# Reshaping a nanobody's interface with a death-on-curing family toxin

The target is a death-on-curing family toxin from a type II toxin-antitoxin system of Verrucomicrobiota. All structures and outcomes here are computed predictions, and real binding may differ.

Target sequence: MKPTPDDCVHLTIEIVLEIHSEALKNFGGSPAIRDEGLLASAVFAPQSTFGGKSPFTDIIEVAAAYLFYLCGNHPFVDGNKRTAMAAAIVFLRLNGIETKPDSANWEKLVLDVAAGRIDRATTTARLRKLVRIG

Starting nanobody: QVQLVQSGGGLVQAGGSLRLSCAASVRLNRLFVMGWYRQAPGKQRELVADIYADGRTNYADSGKGRFTISRDNAKNTVYLQMNRLKPEDTAVYYCHAELLVTPGSKAWGQGTQVTVSS

The two are predicted to dock like this:
Amino acid sequence: MKPTPDDCVHLTIEIVLEIHSEALKNFGGSPAIRDEGLLASAVFAPQSTFGGKSPFTDIIEVAAAYLFYLCGNHPFVDGNKRTAMAAAIVFLRLNGIETKPDSANWEKLVLDVAAGRIDRATTTARLRKLVRIG
Amino acid sequence: QVQLVQSGGGLVQAGGSLRLSCAASVRLNRLFVMGWYRQAPGKQRELVADIYADGRTNYADSGKGRFTISRDNAKNTVYLQMNRLKPEDTAVYYCHAELLVTPGSKAWGQGTQVTVSS
Repeated sequence: MKPTPDDCVHLTIEIVLEIHSEALKNFGGSPAIRDEGLLASAVFAPQSTFGGKSPFTDIIEVAAAYLFYLCGNHPFVDGNKRTAMAAAIVFLRLNGIETKPDSANWEKLVLDVAAGRIDRATTTARLRKLVRIG
Repeated sequence: QVQLVQSGGGLVQAGGSLRLSCAASVRLNRLFVMGWYRQAPGKQRELVADIYADGRTNYADSGKGRFTISRDNAKNTVYLQMNRLKPEDTAVYYCHAELLVTPGSKAWGQGTQVTVSS
């Protein structure tokens, strides 16, 4: 049984920094954080509550929020797109959901988010097509 | 690179108990899963128990109800409590772990002999 947004395991800043470090091993770039406040905001926005409850409907929507806010907030000097993508994948994996290896659609999704071409709702809809129905 | 150092094990009479320990070189919250496999003479290595980052546990049927996996995050250590041991539990027990951010990465401990006499 999949967790709900109110009982899922969330990423921490420490884990996101580890994801960022791993992303840079594969492509290089500066390890520097561009804006620590925007990093914190992107990591904590998916965990936000109103009246003690998550505003998200399921954990795929939460994963999309990590992707969307990490891409949009651009908290690192380099590796923001790859980190945002990997953060969504790691969050889903941590919560028992596998993703498809469809690299072309992942790249297209991440580029559209980073360019500001799609909103969070559209990001969620496209992410649903990238998880395995298992 | 994750290093796993095992301790515990030894010789015990049937019906007795042992506690195996496995200390990781990284904080446990960096690991997706940690747990135990065992290999008896002439047999294939088989799962015993796993504990996942979210605290879920998984037990093989052979030890279910007798074995308990737990963790101590402060000590970066996972424990396998084995009760009501039987001669068929005799094996080398291997701790294993997989990193959260690197799917498919595997680390193994050095192995700990458990011998259960009649």

Numbering is sequential along each chain. The nanobody starts with two loops against a helical surface of the target. In CDR1, Arg27 and Arg30 form salt bridges with target Glu14 and Glu18, respectively. In CDR3, Leu100 lies against target Ile15, Val90 and Leu94, and Val101 against target Ile19 and Glu22. Binder Phe32, Glu98 and Pro103 gather around target Arg93.

This design is the first incumbent, and only a mutant predicted to bind better replaces it. All substitutions are in the binder.

## 1. Arg56Tyr and Pro103Thr

Arg56, in CDR2, has no lasting contact, while Pro103 rests on target Arg93. Adding these substitutions should make predicted binding weaker. The mutant cannot be placed reliably, and the incumbent stays. Proline's rigid ring may help shape CDR3, though either change could be responsible.

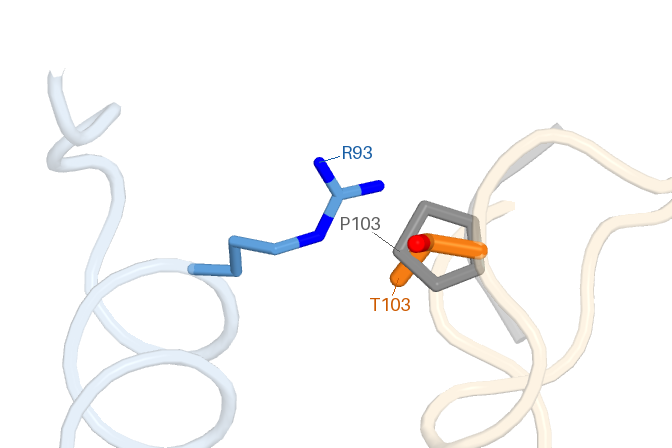
Pro103Thr beside target Arg93, with the old side chain gray, the new one orange and the target blue. Here and below, any dashes link polar atoms that lie close in one sampled model; some don't hold up in repeat predictions, and the text doesn't count them.

## 2. Arg30Asn and Glu98Gln

Binder Arg30 and Glu98 form salt bridges with target Glu18 and Arg93, respectively. With both neutralized, predicted binding is down against the incumbent. No dependable pose emerges, perhaps because this arrangement needs at least one of those charge pairs.

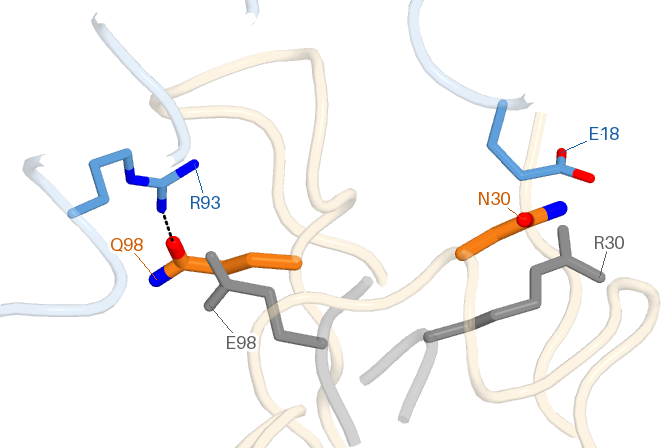
Arg30Asn and Glu98Gln with target Glu18 and Arg93.

## 3. Phe32Leu and Asp54Ser

Phe32 leans on target Arg93, and Asp54, in CDR2, grazes target Val9 and Leu94. What this pair does is boost predicted binding, so both are kept.

The new residues touch the same partners, while binder Leu99 loses a backbone hydrogen bond to target Arg93 and Pro103 loses its packing there. The contacts do not explain the gain, though removing a charge beside nonpolar residues may help.

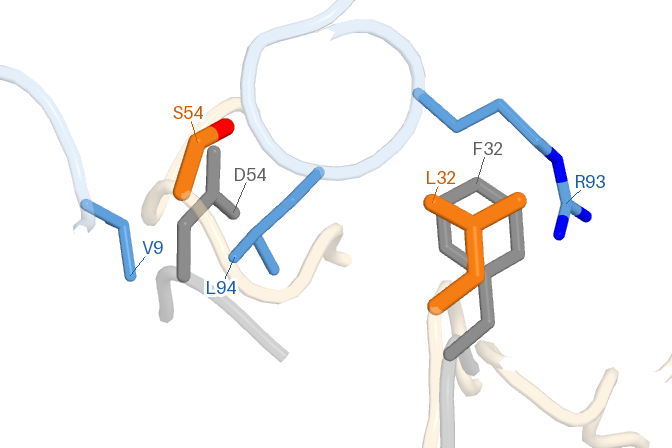
Phe32Leu and Asp54Ser with target Val9, Arg93 and Leu94.

## 4. Leu99Glu and Leu100Trp

Leu99 only brushes target Arg93, while Leu100 makes a backbone hydrogen bond to it and nestles against target Ile15, Val90 and Leu94. Assuming the binder acquires both substitutions, the complex is expected to be far less stable. Its geometry is uncertain. Tryptophan may be too bulky here, and the new charge may also cost something.

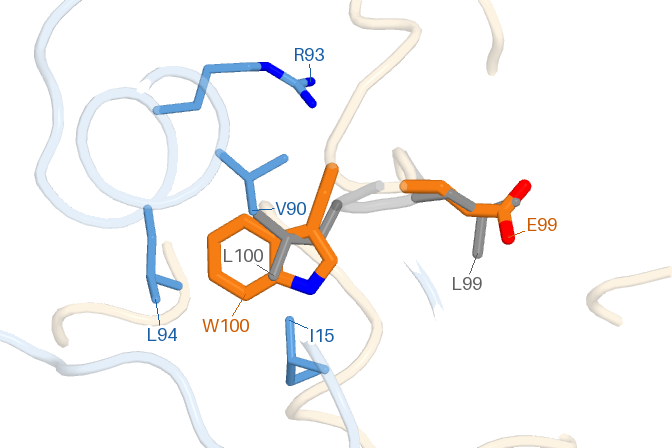
Leu99Glu and Leu100Trp laid onto the incumbent's pose, with target Ile15, Val90, Arg93 and Leu94.

## 5. Leu99Asn and Val101Ile

Leu99 still skims target Arg93, and Val101 meets target Glu18, Ile19 and Glu22. With these substitutions, the modelled complex seems more tightly bound, and the mutant becomes the incumbent.

Asn99 regains the backbone hydrogen bond to target Arg93, and binder Pro103 settles there again, although Leu100 leaves target Ile15. Ile101 keeps valine's partners. Its extra carbon may fill the space better, or asparagine may reseat the loop.

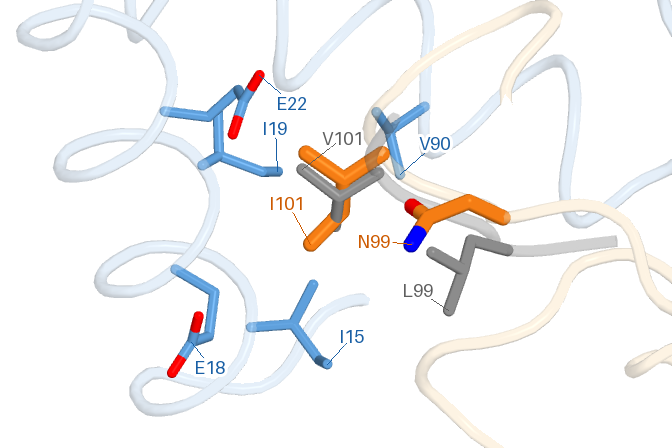
Val101Ile and Leu99Asn with target Ile15, Glu18, Ile19, Glu22 and Val90.

## 6. Asn29Phe, Leu31Ile, Leu32Tyr and Arg56Met

Asn29 grazes target Ile15 and Leu32 lies on target Arg93, while Leu31 and Arg56 have no consistent partner. Adding all four should make predicted binding tighter, and all are carried forward.

The pose shifts. Ile31 meets target Ile15, Met56 reaches target Lys2, Pro3 and Gly96, and neither new aromatic residue holds a contact. Binder Leu28 now touches target Glu14 and Glu18, and Arg27 gains a salt bridge to the latter. Binder Arg30 loses its salt bridges and Asn99 its backbone hydrogen bond. Methionine plausibly suits a lysine and proline better than positively charged arginine does, but no single substitution can take the credit.

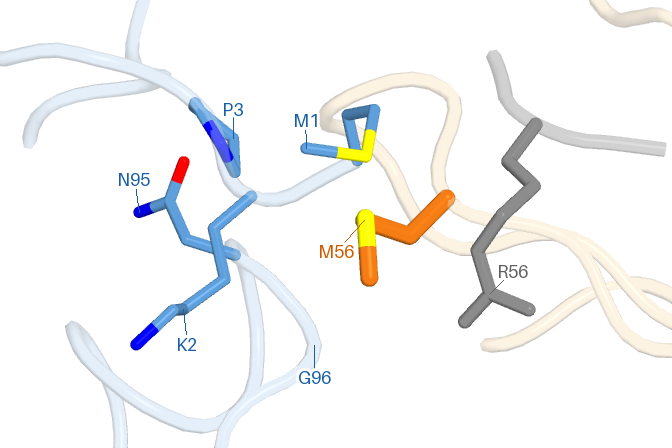
Arg56Met with target Met1, Lys2, Pro3, Asn95 and Gly96.

## 7. Ile101Leu

Ile101 sits among target Glu18, Ile19, Glu22 and Val90. With Ile101Leu on the binder, predicted binding is down against the incumbent. Leucine touches the same residues, so the contacts offer no explanation. Branching next to the backbone, as in isoleucine and valine, may fit better.

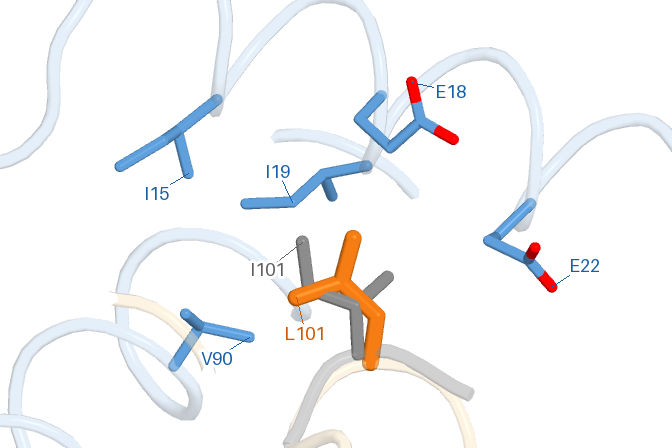
Ile101Leu with target Ile15, Glu18, Ile19, Glu22 and Val90.

## 8. Arg30Lys and Tyr52Phe

Arg30 now lies against target Val9 and Ile15 and hydrogen-bonds to the backbone of target His10. Tyr52, in CDR2, covers target Arg93 and Gly96. What these substitutions do is raise predicted affinity, and both stay.

Lys30 retains only target Val9, while Phe52 keeps tyrosine's partners. Shedding a poorly satisfied hydroxyl might help, but the contacts alone do not account for the gain.

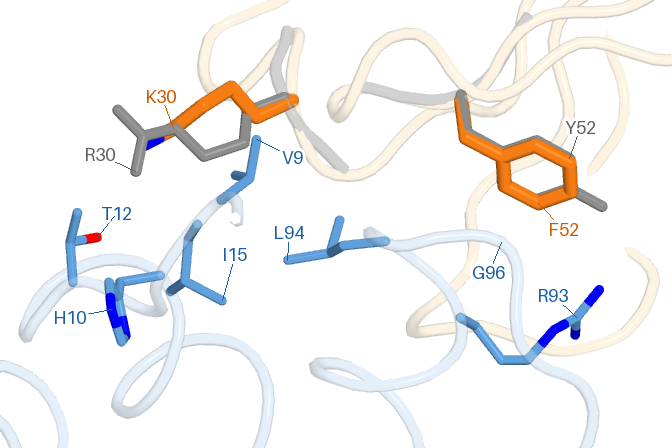
Arg30Lys and Tyr52Phe with target residues including Val9, His10, Ile15, Arg93 and Gly96.

## 9. Phe52Val

Phe52 rests on target Arg93 and Gly96. Assuming the binder acquires Phe52Val, the complex is predicted to be more stable, giving a new incumbent.

Val52 touches target Leu94 instead. This gain belongs to a single substitution, and it suggests that a compact aliphatic side chain lets CDR2 sit more snugly than a ring does.

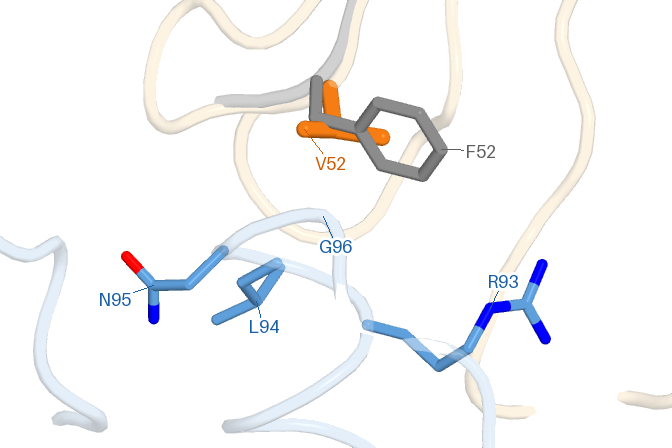
Phe52Val with target Arg93, Leu94, Asn95 and Gly96.

## 10. Ser54Asn and Leu100Asp

Ser54 hydrogen-bonds to the backbone of target Leu94 through both its backbone and its hydroxyl, and touches target Asn95. Leu100 presses on target Arg93 and Leu94. With this pair, the modelled complex seems far more loosely bound.

No trustworthy pose is found. Aspartate probably cannot replace leucine's nonpolar packing, even beside an arginine, and asparagine may disturb the bonds that serine makes.

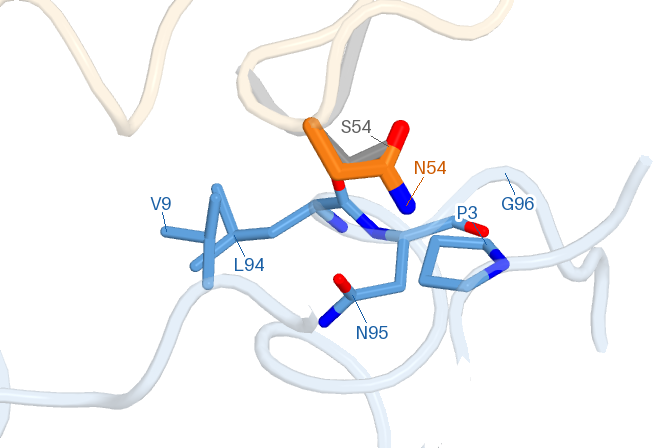
Ser54Asn laid onto the incumbent's pose, with target Pro3, Val9, Leu94, Asn95 and Gly96.

## 11. Arg27Lys and Ser54Ile

Arg27 forms salt bridges with target Glu14 and Glu18, and Ser54 bonds to the backbone of target Leu94. Adding these substitutions is expected to make binding weaker.

Lys27 hardly reaches target Glu14. Ile54 keeps the backbone-to-backbone bond and touches target Cys8, Val9 and Asn95, but lacks the hydroxyl's bond. Binder Met56 also loses target Met1 and Lys2, so the extra bulk may be displacing CDR2.

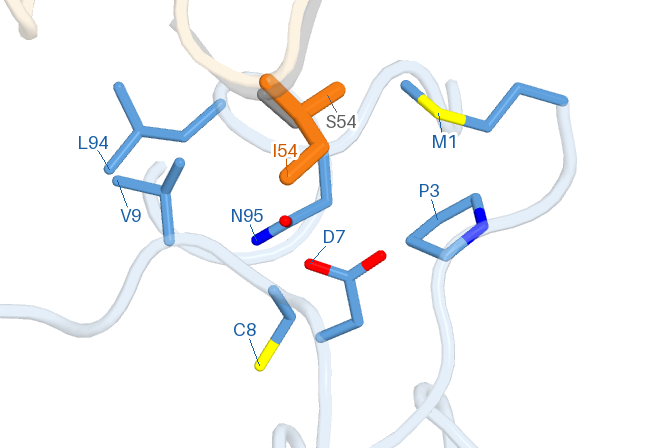
Ser54Ile with target residues including Cys8, Val9, Leu94 and Asn95.

## 12. Ile31Leu and Val52Tyr

Ile31 touches target Ile15, and Val52 touches target Leu94. With both reversions on the binder, predicted binding is sharply down against the incumbent.

Leu31 keeps its partner. Tyr52 spreads over target Arg93, Leu94 and Gly96 and hydrogen-bonds to the target's Glu98, but binder Ile101 loses target Val90. The ring may gain local contacts at the expense of overall fit, though Leu31 could share the blame.

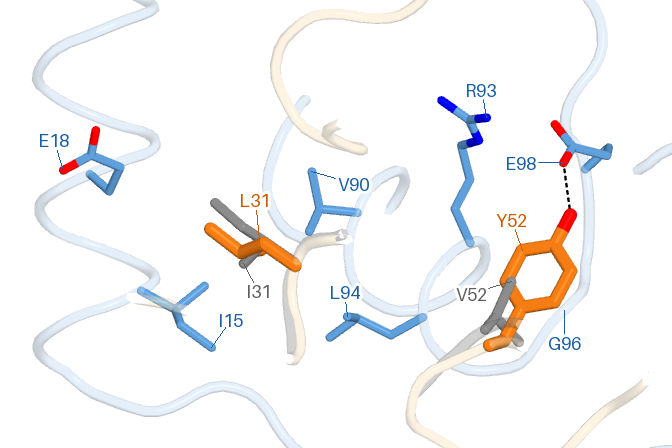
Val52Tyr and Ile31Leu with target residues including Ile15, Val90, Arg93, Leu94 and Glu98.

## 13. Arg27Gln

Arg27 pairs with target Glu14 and Glu18. What Arg27Gln does, basically, is leave predicted binding about as it was, so the incumbent stays.

Gln27 holds no contact, and binder Ile101 again loses target Val90. The salt bridges apparently add little, perhaps because water competes for these charges. That points toward Ser54Ile as the problem in mutant 11, and suggests that losing target Val90 does not by itself explain mutant 12.

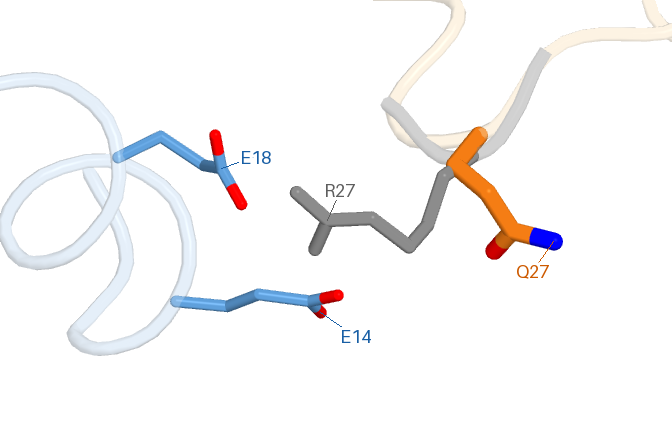
Arg27Gln with target Glu14 and Glu18.

## 14. Leu28Gln, Ile31Lys, Leu100Thr and Ile101Pro

Leu28 lies along target Glu14, Ile15 and Glu18, with binder Ile31 also on that isoleucine. Leu100 covers target Arg93 and Leu94, and Ile101 meets target Glu18, Ile19, Glu22 and Val90. Assuming the binder acquires all four, the predicted complex is far less stable.

The mutant has no reliable placement. Stripping nonpolar surface from two loops is a likely cause, and proline may also distort CDR3.

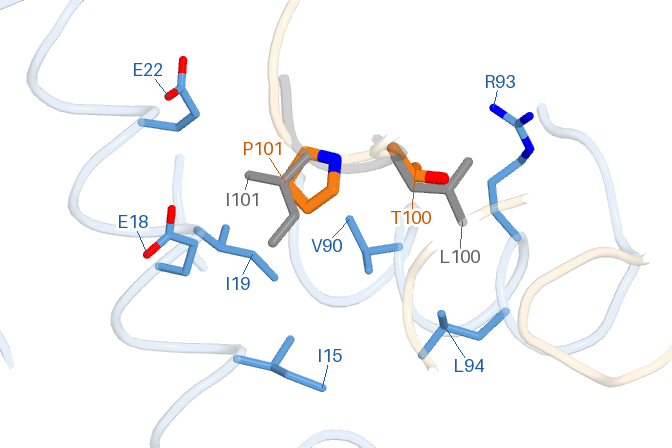
Ile101Pro and Leu100Thr laid onto the incumbent's pose, with target residues including Ile19, Val90, Arg93 and Leu94.

## 15. Leu28Tyr and Ser54Gly

Leu28 contacts target Glu14, Ile15 and Glu18, while Ser54 engages target Leu94 and Asn95. With these substitutions, the computed complex seems more loosely bound.

Tyr28 keeps leucine's partners and binder Lys30 gains target Ile15, but Arg27 loses its bridge to target Glu14. Gly54 retains only the backbone-to-backbone bond. The missing hydroxyl and added flexibility may loosen CDR2, although the tyrosine cannot be ruled out.

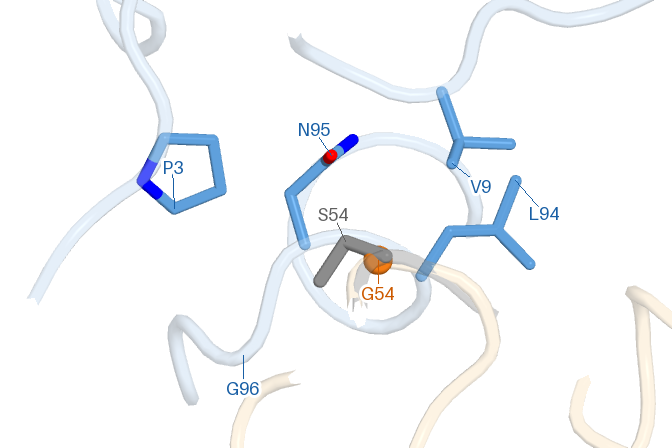
Ser54Gly with target Pro3, Val9, Leu94, Asn95 and Gly96.

## 16. Ile31Leu, Val52Tyr, Ser54Asn and Met56Arg

Ile31 meets target Ile15, Val52 and Ser54 hold target Leu94, and Met56 lies across target Met1, Lys2, Pro3 and Gly96. Adding these four should make predicted binding far weaker.

Leu31 keeps its contact, but CDR2 largely lets go. Tyr52 and Arg56 only skim the surface, Asn54 trades serine's hydrogen bonds for contact with target Val9, and binder Ala53 loses that valine. New contacts from binder Lys30, Leu100 and Pro103 apparently cannot offset a poorly seated CDR2.

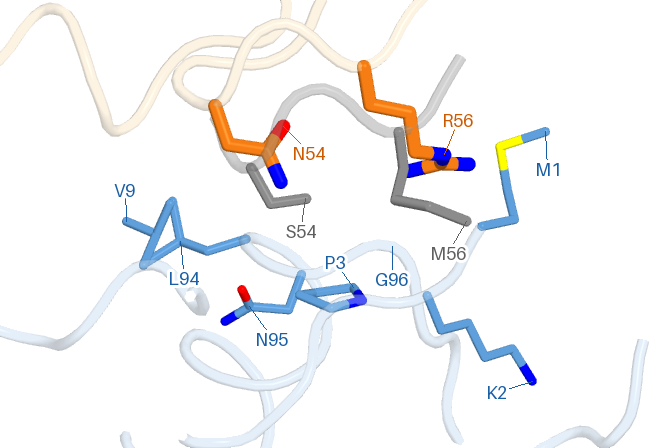
Ser54Asn and Met56Arg with target residues including Met1, Lys2, Pro3, Val9, Leu94 and Gly96.

## The resulting design and what the predictions favor

Mutant 9 is the best overall and is predicted to bind far better than the start. It carries Asn29Phe, Arg30Lys, Leu31Ile, Phe32Tyr, Tyr52Val, Asp54Ser, Arg56Met, Leu99Asn and Val101Ile.

Final sequence: QVQLVQSGGGLVQAGGSLRLSCAASVRLFKIYVMGWYRQAPGKQRELVADIVASGMTNYADSGKGRFTISRDNAKNTVYLQMNRLKPEDTAVYYCHAENLITPGSKAWGQGTQVTVSS

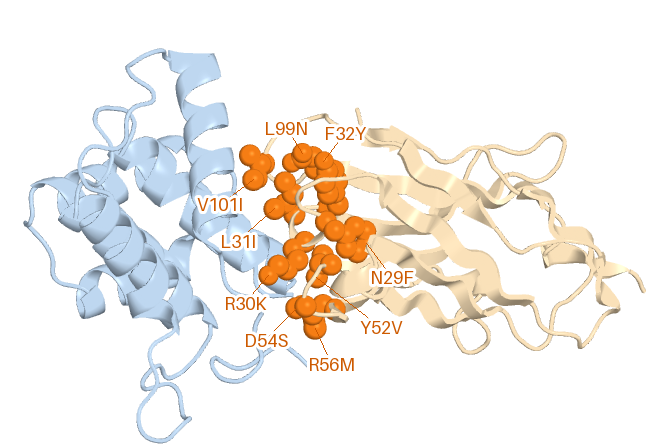
The whole final complex, with the target pale blue, the binder pale orange and side chains that differ from the start as orange spheres.

Against the target's helices, the predictions favor aliphatic side chains: binder Leu28 and Ile31 on target Ile15, Leu100 on target Arg93 and Leu94, and Ile101 by target Ile19 and Val90. Shape matters too, since isoleucine outperforms leucine at position 101.

In CDR2, they favor compact Val52 against target Leu94, small Ser54 bonding to that residue's backbone, and flexible, uncharged Met56 at the target's N-terminus. Of these, only valine's benefit is shown in isolation. The salt bridges of binder Arg27 appear dispensable in this pose.

The predictions argue against an aromatic ring at binder position 52. Less certainly, because those substitutions come in groups, they also discourage replacing Ser54, making position 100 bulky or polar, and putting polar residues or proline into the aliphatic patch.